# Side-chain swaps in a nanobody designed against a RelE/ParE family toxin

The starting design was a 125-residue nanobody (VHH), modelled against helices, strands and loops of a type II toxin-antitoxin system RelE/ParE family toxin from a Chloroflexota bacterium. All structures and binding effects described here were predicted by computation, and none was measured.

Target sequence: MSSQDLTLPLRPFHEGAEFSLSFYERRGGASSIADFLAGLARKDRAVLAAHLERVAEHGPLYNPAKSTPLTSYDFLEFRGSGQQRVFWCYASGRRIVLLHGFTKKSSQTPRRELNRGERLRSELRSEIGE

Starting nanobody sequence: QVQLVESGGGSVQAGGSLRLSCAASGRTSGIYAMAWFRQAPGKERENVAVIDWKVNYTYYAESVKGRFTISRDNAKNTVYLQMNSLKPEDTAVYYCAALVILDESLISGDTELYWGQGTQVTVSS

Co-folded model of the target and the binder:
């Protein structure tokens, strides 16, 4: 396991009083959530980043309407401005791992986005044991 | 629809304790979090504590951290608020709230917040 410690799958995003937030990042630097954030309009990114910062400082339940579960999934979603969504999960040690982001174009989350979330969650579980 | 019934309110001297309960009934399968809010006269309703309905993660307002504890009994669809070291500033109507996914067949469906009728807590010096 020591070689895996040299390339942790977590890129630090924000350290807060209650949680540290990280992006899931595959070896080689690929990060679905980082790509999503980079592609957002500046206004939408600023709103989402502000929410994530408050999550780090106070926990995701400070505004429980913006931190909702996904039925039958081992991850949850944050709700940004408009239709932005970020899939995330808890990890031990007061960590929150951001997995995947996308913009909804309808009232239902596309199956493709859920499948990506599941793959990333499963990869994370195998890398860190949870 | 979800119905929420609070109980356990009352009057107590400063430094005392009270335990509030809130039982949810009706269409409770969509509940994903439950919360306590409070409203003092002339003030806006404020979030006091929230508990996730599946995992043991909670939120507390800074003014109550270390003194209040939220807990749940999923089998009874009930949330509790243990309030210790009560201060006159804690005097308010306490409302139970439930956060509900309205259509569970939609994985990321619309949500709604349901409120109880409120229970009075009065802390005298």
């Amino acid at each position: 396991m020591s070689s895996q410690d040299l390339t942790l799958p977590l890129r630090p995003f924000h350290e807060g009083a209650e949680f540290s937030l990280s992006f899931y990042e595959r070896r080689g630097g690929a990060s679905s959530i980082a790509d999503f954030l980079a592609g957002l309009a500046r206004k939408d990114r600023a709103v989402l980043a502000a929410h994530l910062e408050r999550v780090a400082e106070h926990g995701p339940l400070y505004n429980p309407a913006k931190s909702t579960p996904l039925t039958s999934y081992d991850f949850l979603e944050f709700r940004g401005s408009g239709q932005q969504r970020v899939f995330w999960c808890y990890a031990s040690g007061r960590r929150i791992v951001l997995l995947h982001g996308f913009t909804k174009k309808s009232s239902q989350t596309p199956r493709r986005e859920l499948n990506r979330g599941e793959r990333l969650r499963s990869e994370l579980r195998s890398e860190i044991g949870e | 629809q979800v119905q929420l019934v609070e109980s356990g309110g009352g009057s107590v001297q400063a430094g005392g304790s009270l335990r509030l309960s809130c039982a949810a009934s009706g269409r409770t399968s969509g509940i994903y979090a439950m919360a306590w809010f409070r409203q003092a006269p002339g003030k806006e309703r404020e979030n006091v504590a929230v508990i996730d309905w599946k995992v043991n993660y909670t939120y507390y307002a800074e003014s109550v951290k270390g003194r209040f504890t939220i807990s749940r009994d999923n089998a009874k669809n009930t949330v509790y608020l243990q309030m210790n070291s009560l201060k006159p500033e804690d005097t308010a109507v306490y409302y139970c709230a439930a956060l509900v996914i309205l259509d569970e067949s939609l994985i990321s469906g619309d949500t709604e917040l349901y409120w109880g009728q409120g229970t009075q807590v009065t802390v005298s010096s």

Residues were numbered sequentially along each chain, not by an antibody scheme. All three binding loops of the nanobody met the target. In CDR1, Tyr32 hydrogen-bonded to the backbone of target Pro64 and lay against Thr68 and Pro69. In CDR2, Val50 and Tyr59 together covered target Leu61, Tyr62 and Pro64, while Tyr57 rested on target Phe19 and Tyr90. Framework Lys65 formed a salt bridge with target Glu18.

In CDR3, Leu99 contacted target Pro64 and Ala65, Ile101 met target Pro69, and Leu106 met target Gln108. Binder Ile107 sat among target Leu70, Tyr73 and Leu114, and binder Ser108 and Gly109 supplied hydrogen bonds to target Glu77, Lys104 and Arg79. Each new design was compared with the parent sequence, meaning the best design up to that point.

1. Alanine in place of Ile101 in CDR3 ranked far worse than the starting design. The isoleucine had rested against target Pro69, and with alanine the nanobody could not be placed reliably on the target. A lone methyl group was probably too short to cover the nonpolar proline ring. Ile101 was kept.

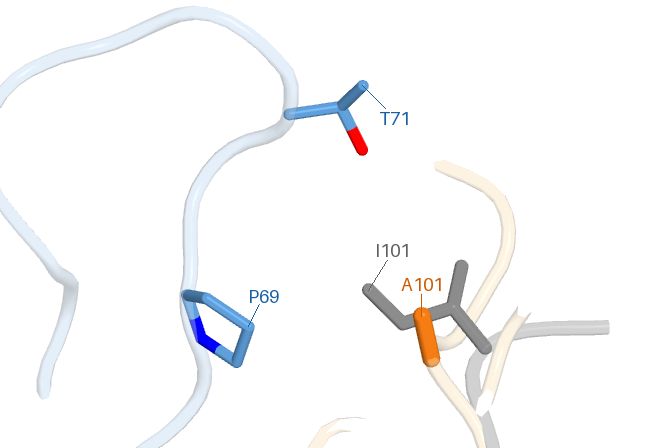
Alanine (orange) in place of binder Ile101 (gray), overlaid on the parent's pose, with target Pro69 and Thr71 (blue). The close-ups each come from a single predicted structure, whose polar contacts are dashed; the text follows the consensus of the predictions, so the two can differ.

2. With serine in place of Asp52 in CDR2, the predicted effect was strongly negative. The aspartate had only grazed target Leu61, yet the serine design had no dependable binding orientation. So slight a contact did not explain the loss, although the aspartate may have helped shape its own loop. The swap was discarded.

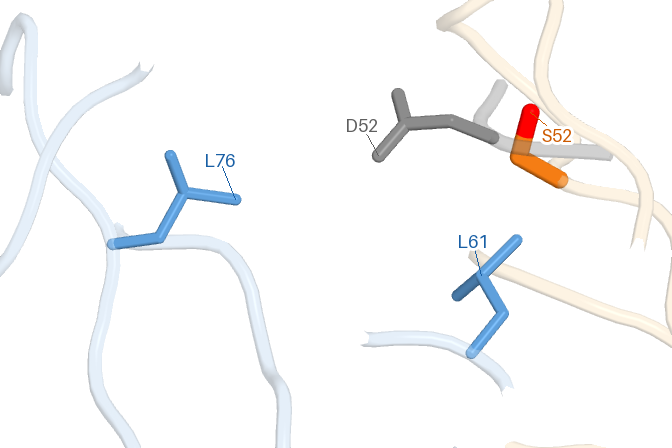
Serine in place of binder Asp52, with target Leu61 and Leu76.

3. Leucine in place of Tyr32 in CDR1 was predicted to destabilize the complex greatly. Tyrosine had combined a hydrogen bond to the target Pro64 backbone with packing against Thr68 and Pro69. Leucine offered neither a hydroxyl nor a flat ring, which may be why the position of the nanobody became uncertain. The starting design remained the parent sequence.

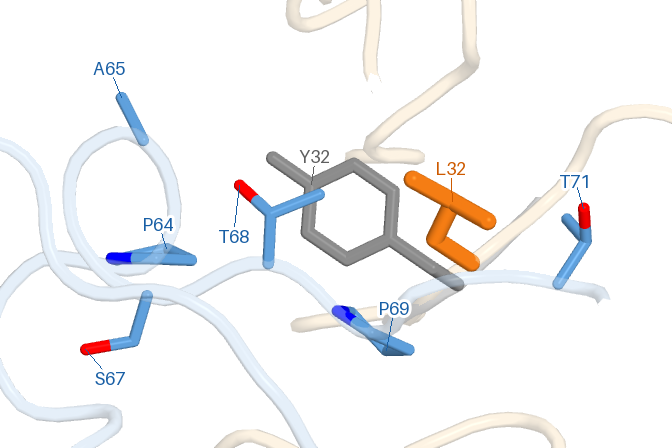
Leucine in place of binder Tyr32, with target residues including Pro64, Thr68 and Pro69.

4. Histidine in place of Tyr57 in CDR2 ranked better. The tyrosine had lain against target Phe19 and Tyr90. Histidine gave up Phe19 but stayed against Tyr90, a strand residue, and added a hydrogen bond to it. A smaller ring bearing polar nitrogens appeared to suit this partly polar neighbour, and the design became the parent sequence.

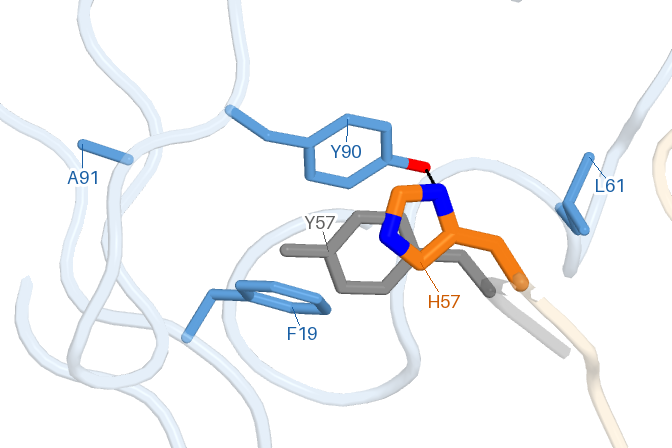
Histidine in place of binder Tyr57, with target Phe19, Leu61, Tyr90 and Ala91.

5. Phenylalanine in place of the new His57 had a negative predicted effect. Its ring still met target Tyr90 but could not form the hydrogen bond, and elsewhere binder Ile101 lost contact with target Pro69. Histidine had now outranked both larger aromatic residues, suggesting that its size, its polarity or both were useful. It was retained.

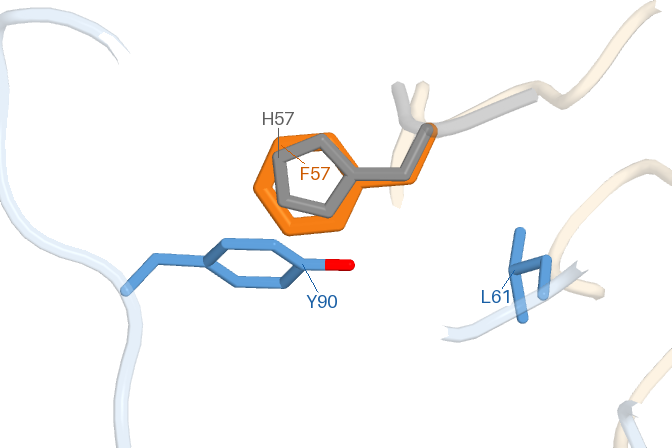
Phenylalanine in place of binder His57, with target Leu61 and Tyr90.

6. The design with aspartate in place of Thr111 in CDR3 ranked far worse. Threonine had made only glancing contact with target Thr68 and Arg79, and no trustworthy arrangement of the complex emerged after the swap. Although the nearby arginine might have seemed a partner for an acid, a charge at this partly covered position may have been costly to remove from water. The parent sequence stood.

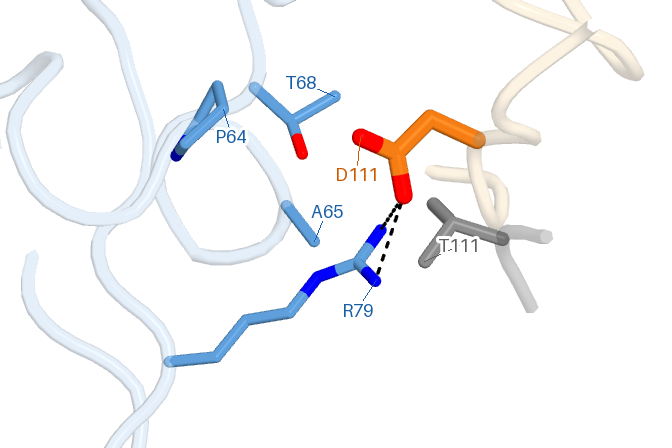
Aspartate in place of binder Thr111, with target Pro64, Ala65, Thr68 and Arg79.

7. For lysine in place of Tyr32 in CDR1, the predicted effect was large and negative. The nanobody no longer had a well-defined position. A flexible, charged side chain was presumably a poor substitute for a rigid ring over target Thr68 and Pro69, even though its amine could in principle donate a hydrogen bond to the Pro64 backbone. Tyr32 stayed.

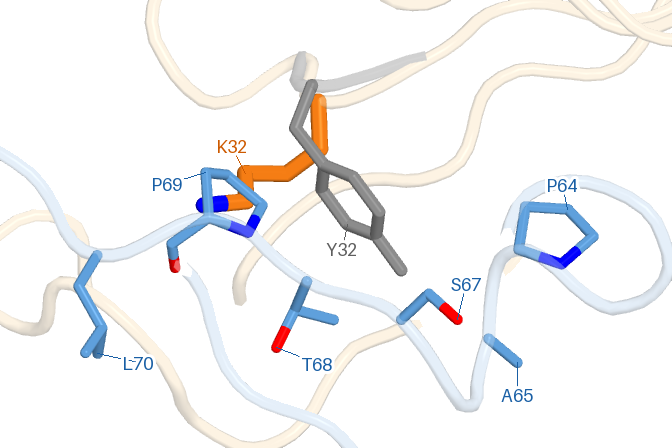
Lysine in place of binder Tyr32, overlaid on the parent's pose, with target residues including Pro64, Thr68 and Pro69.

8. Tryptophan in place of Asp110 in CDR3 ranked far worse and was not kept. Both the old and the new side chain merely brushed target Arg79, so the contacts did not account for the drop. Loss of a negative charge near the arginine, or strain from a bulky ring in the loop, could have contributed.

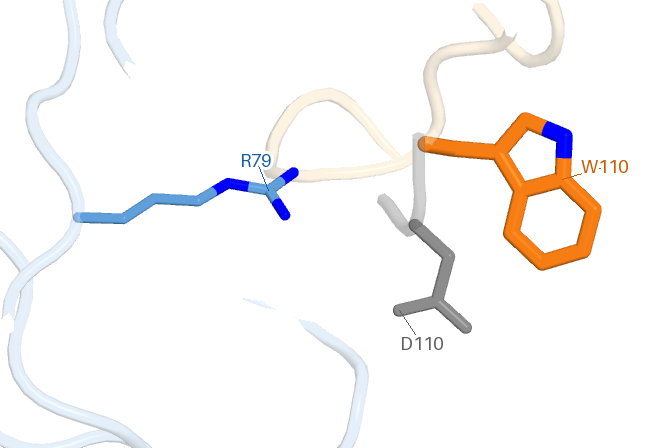
Tryptophan in place of binder Asp110, with target Arg79.

9. Isoleucine in place of Tyr59 in CDR2 was predicted to destabilize the complex severely. Tyrosine had covered the helical target residues Leu61 and Tyr62, whereas the isoleucine design could not be positioned with confidence. This patch seemed to need a broad aromatic face more than hydrophobicity alone, and the tyrosine was retained.

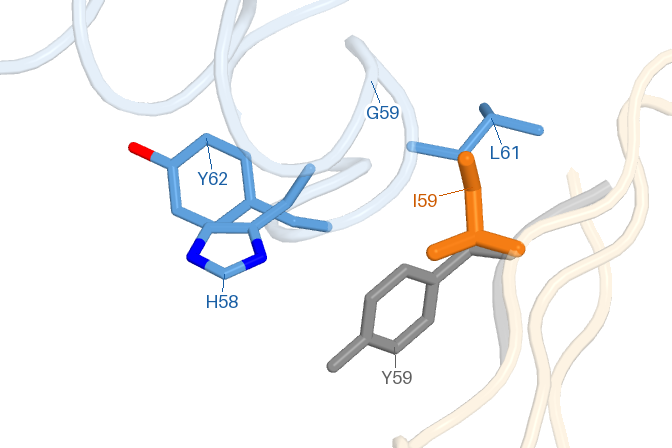
Isoleucine in place of binder Tyr59, overlaid on the parent's pose, with target His58, Gly59, Leu61 and Tyr62.

10. Leucine in place of Thr111 in CDR3 left the ranking essentially unchanged. Where threonine had skimmed target Thr68 and Arg79, leucine settled against target Ala65, but binder Ile107 lost its contact with target Leu114. The gain and the loss may have cancelled. The position tolerated a nonpolar side chain much better than it had aspartate, but the parent sequence kept threonine.

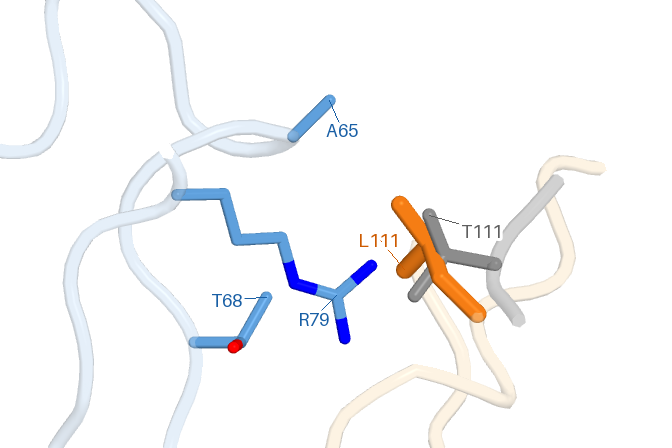
Leucine in place of binder Thr111, with target Ala65, Thr68 and Arg79.

11. With asparagine in place of Tyr32 in CDR1, the design ranked far worse and was dropped. Its binding orientation was unresolved. The short amide, though able to form hydrogen bonds, probably could not both reach the target Pro64 backbone and cover Thr68 and Pro69 as tyrosine had.

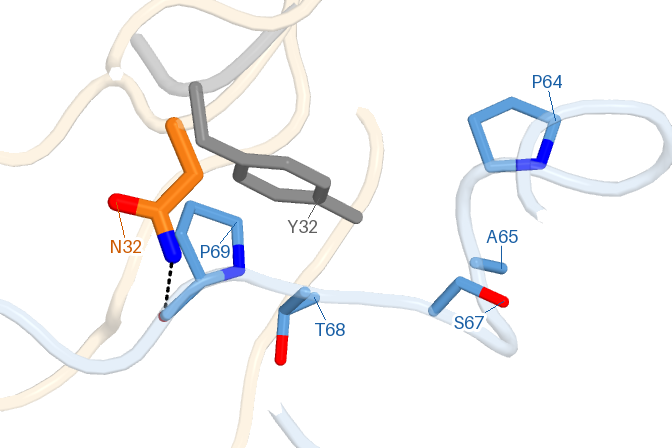
Asparagine in place of binder Tyr32, with target Pro64, Ala65, Ser67, Thr68 and Pro69.

12. The predicted effect of threonine in place of Asp52 in CDR2 was negative. Threonine made fuller contact with target Leu61 than aspartate had, but binder Ile101 came away from target Pro69. The penalty was smaller than with serine, perhaps because of the added methyl group. Both neutral replacements nevertheless fell short, suggesting a role for the carboxylate, and Asp52 remained.

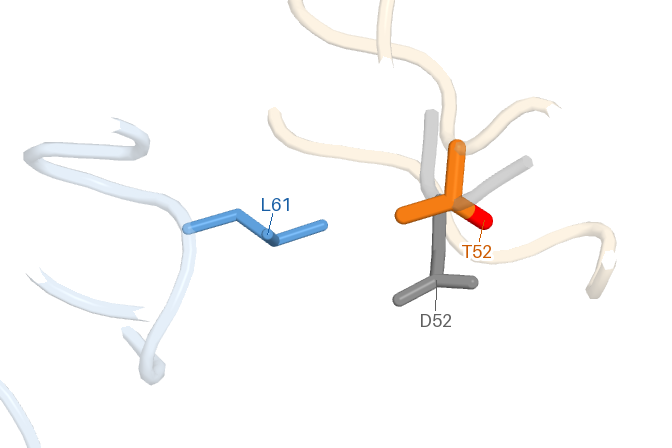
Threonine in place of binder Asp52, with target Leu61.

13. Glutamine in place of Val55 in CDR2 had a positive predicted effect. Valine had made no consistent contact with the target, glutamine only just reached target Tyr90, and the hydrogen bond from binder His57 to that tyrosine disappeared. These contacts did not explain the gain, though a polar side chain may have suited the edge of the interface better. The His57 hydrogen bond was evidently dispensable in this setting. The design, carrying Gln55 and His57, became the parent sequence.

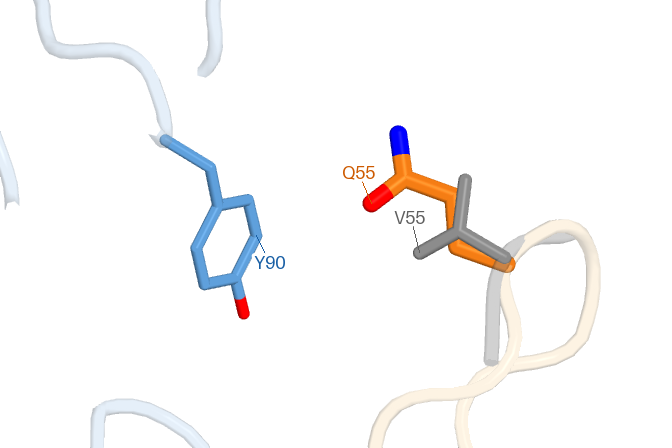
Glutamine in place of binder Val55, with target Tyr90.

14. Tryptophan in place of Leu99 in CDR3 was predicted to stabilize the complex. Like leucine, it lay against target Pro64 and Ala65. In addition, binder Ala33 now met target Pro64, and binder Asp52 closed in on target Leu61. The broad indole ring plausibly covered these small nonpolar helix residues better and let the neighbouring loops sit more snugly. Trp99 was carried into the parent sequence.

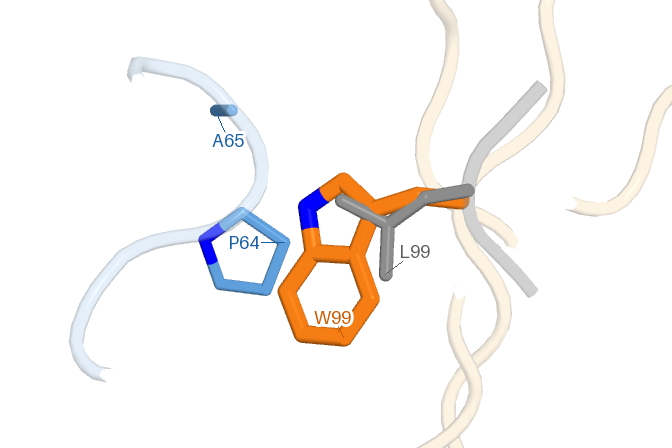
Tryptophan in place of binder Leu99, with target Pro64 and Ala65.

15. Arginine in place of Tyr32 in CDR1 ranked far worse. In the parent sequence, tyrosine had contacted target Pro64, Thr68 and Pro69 and kept its hydrogen bond to the Pro64 backbone. With arginine, the nanobody adopted a different pose, in which this side chain lay against target Thr71 instead. As with leucine, lysine and asparagine, the likely shortcoming was the lack of a hydroxyl-bearing ring. The swap was not adopted.

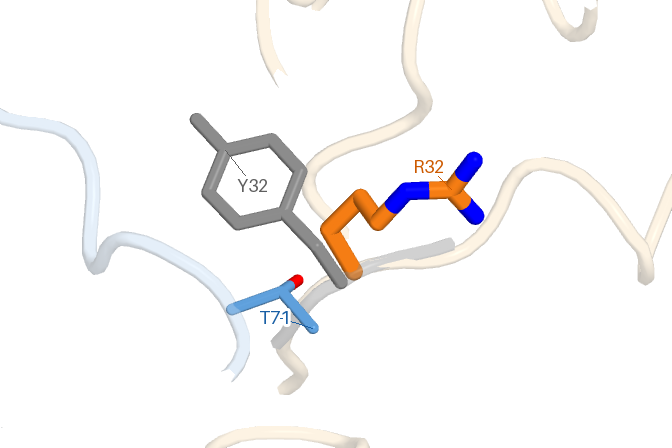
Arginine in place of binder Tyr32, with the parent overlaid on the new pose and target Thr71 drawn.

The best design overall was design 14, with glutamine in place of Val55, histidine in place of Tyr57 and tryptophan in place of Leu99. It ranked far better than the starting design, and its interface was predicted with confidence.

Final nanobody sequence: QVQLVESGGGSVQAGGSLRLSCAASGRTSGIYAMAWFRQAPGKERENVAVIDWKQNHTYYAESVKGRFTISRDNAKNTVYLQMNSLKPEDTAVYYCAAWVILDESLISGDTELYWGQGTQVTVSS

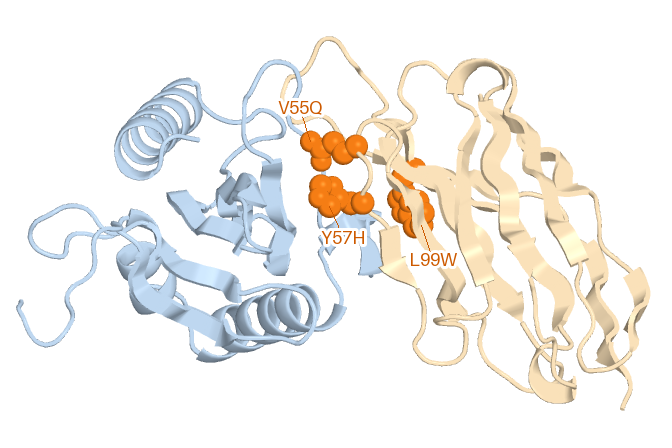
The whole final complex, with the target in pale blue, the nanobody in pale orange, and binder Gln55, His57 and Trp99 as orange spheres.

The predictions favored a binder that covered the target from Leu61 to Pro69 with rings and nonpolar side chains. On the nanobody, this meant tyrosine at 32 for both packing and a hydrogen bond to the target backbone, tyrosine at 59 over target His58, Leu61 and Tyr62, tryptophan at 99 over target Pro64 and Ala65, and isoleucine at 101 against target Pro69. Near target Tyr90, the preference was for polar residues, namely a compact histidine at 57 and glutamine at 55.

Other contacts in the final model were never tested by a swap. They included packing by binder Val50, Leu106 and Ile107, the salt bridge from Lys65 to target Glu18, and hydrogen bonds from binder Asn47, Ser108 and Gly109 to target Tyr62, Glu77 and Arg79, respectively.

The predictions disfavored replacing binder Tyr32, trading the ring at 59 for a branched chain, shortening Ile101, and placing phenylalanine at 57 or aspartate at 111. They also favored keeping the aspartates at 52 and 110, where light contact with the target had not made a position safe to change.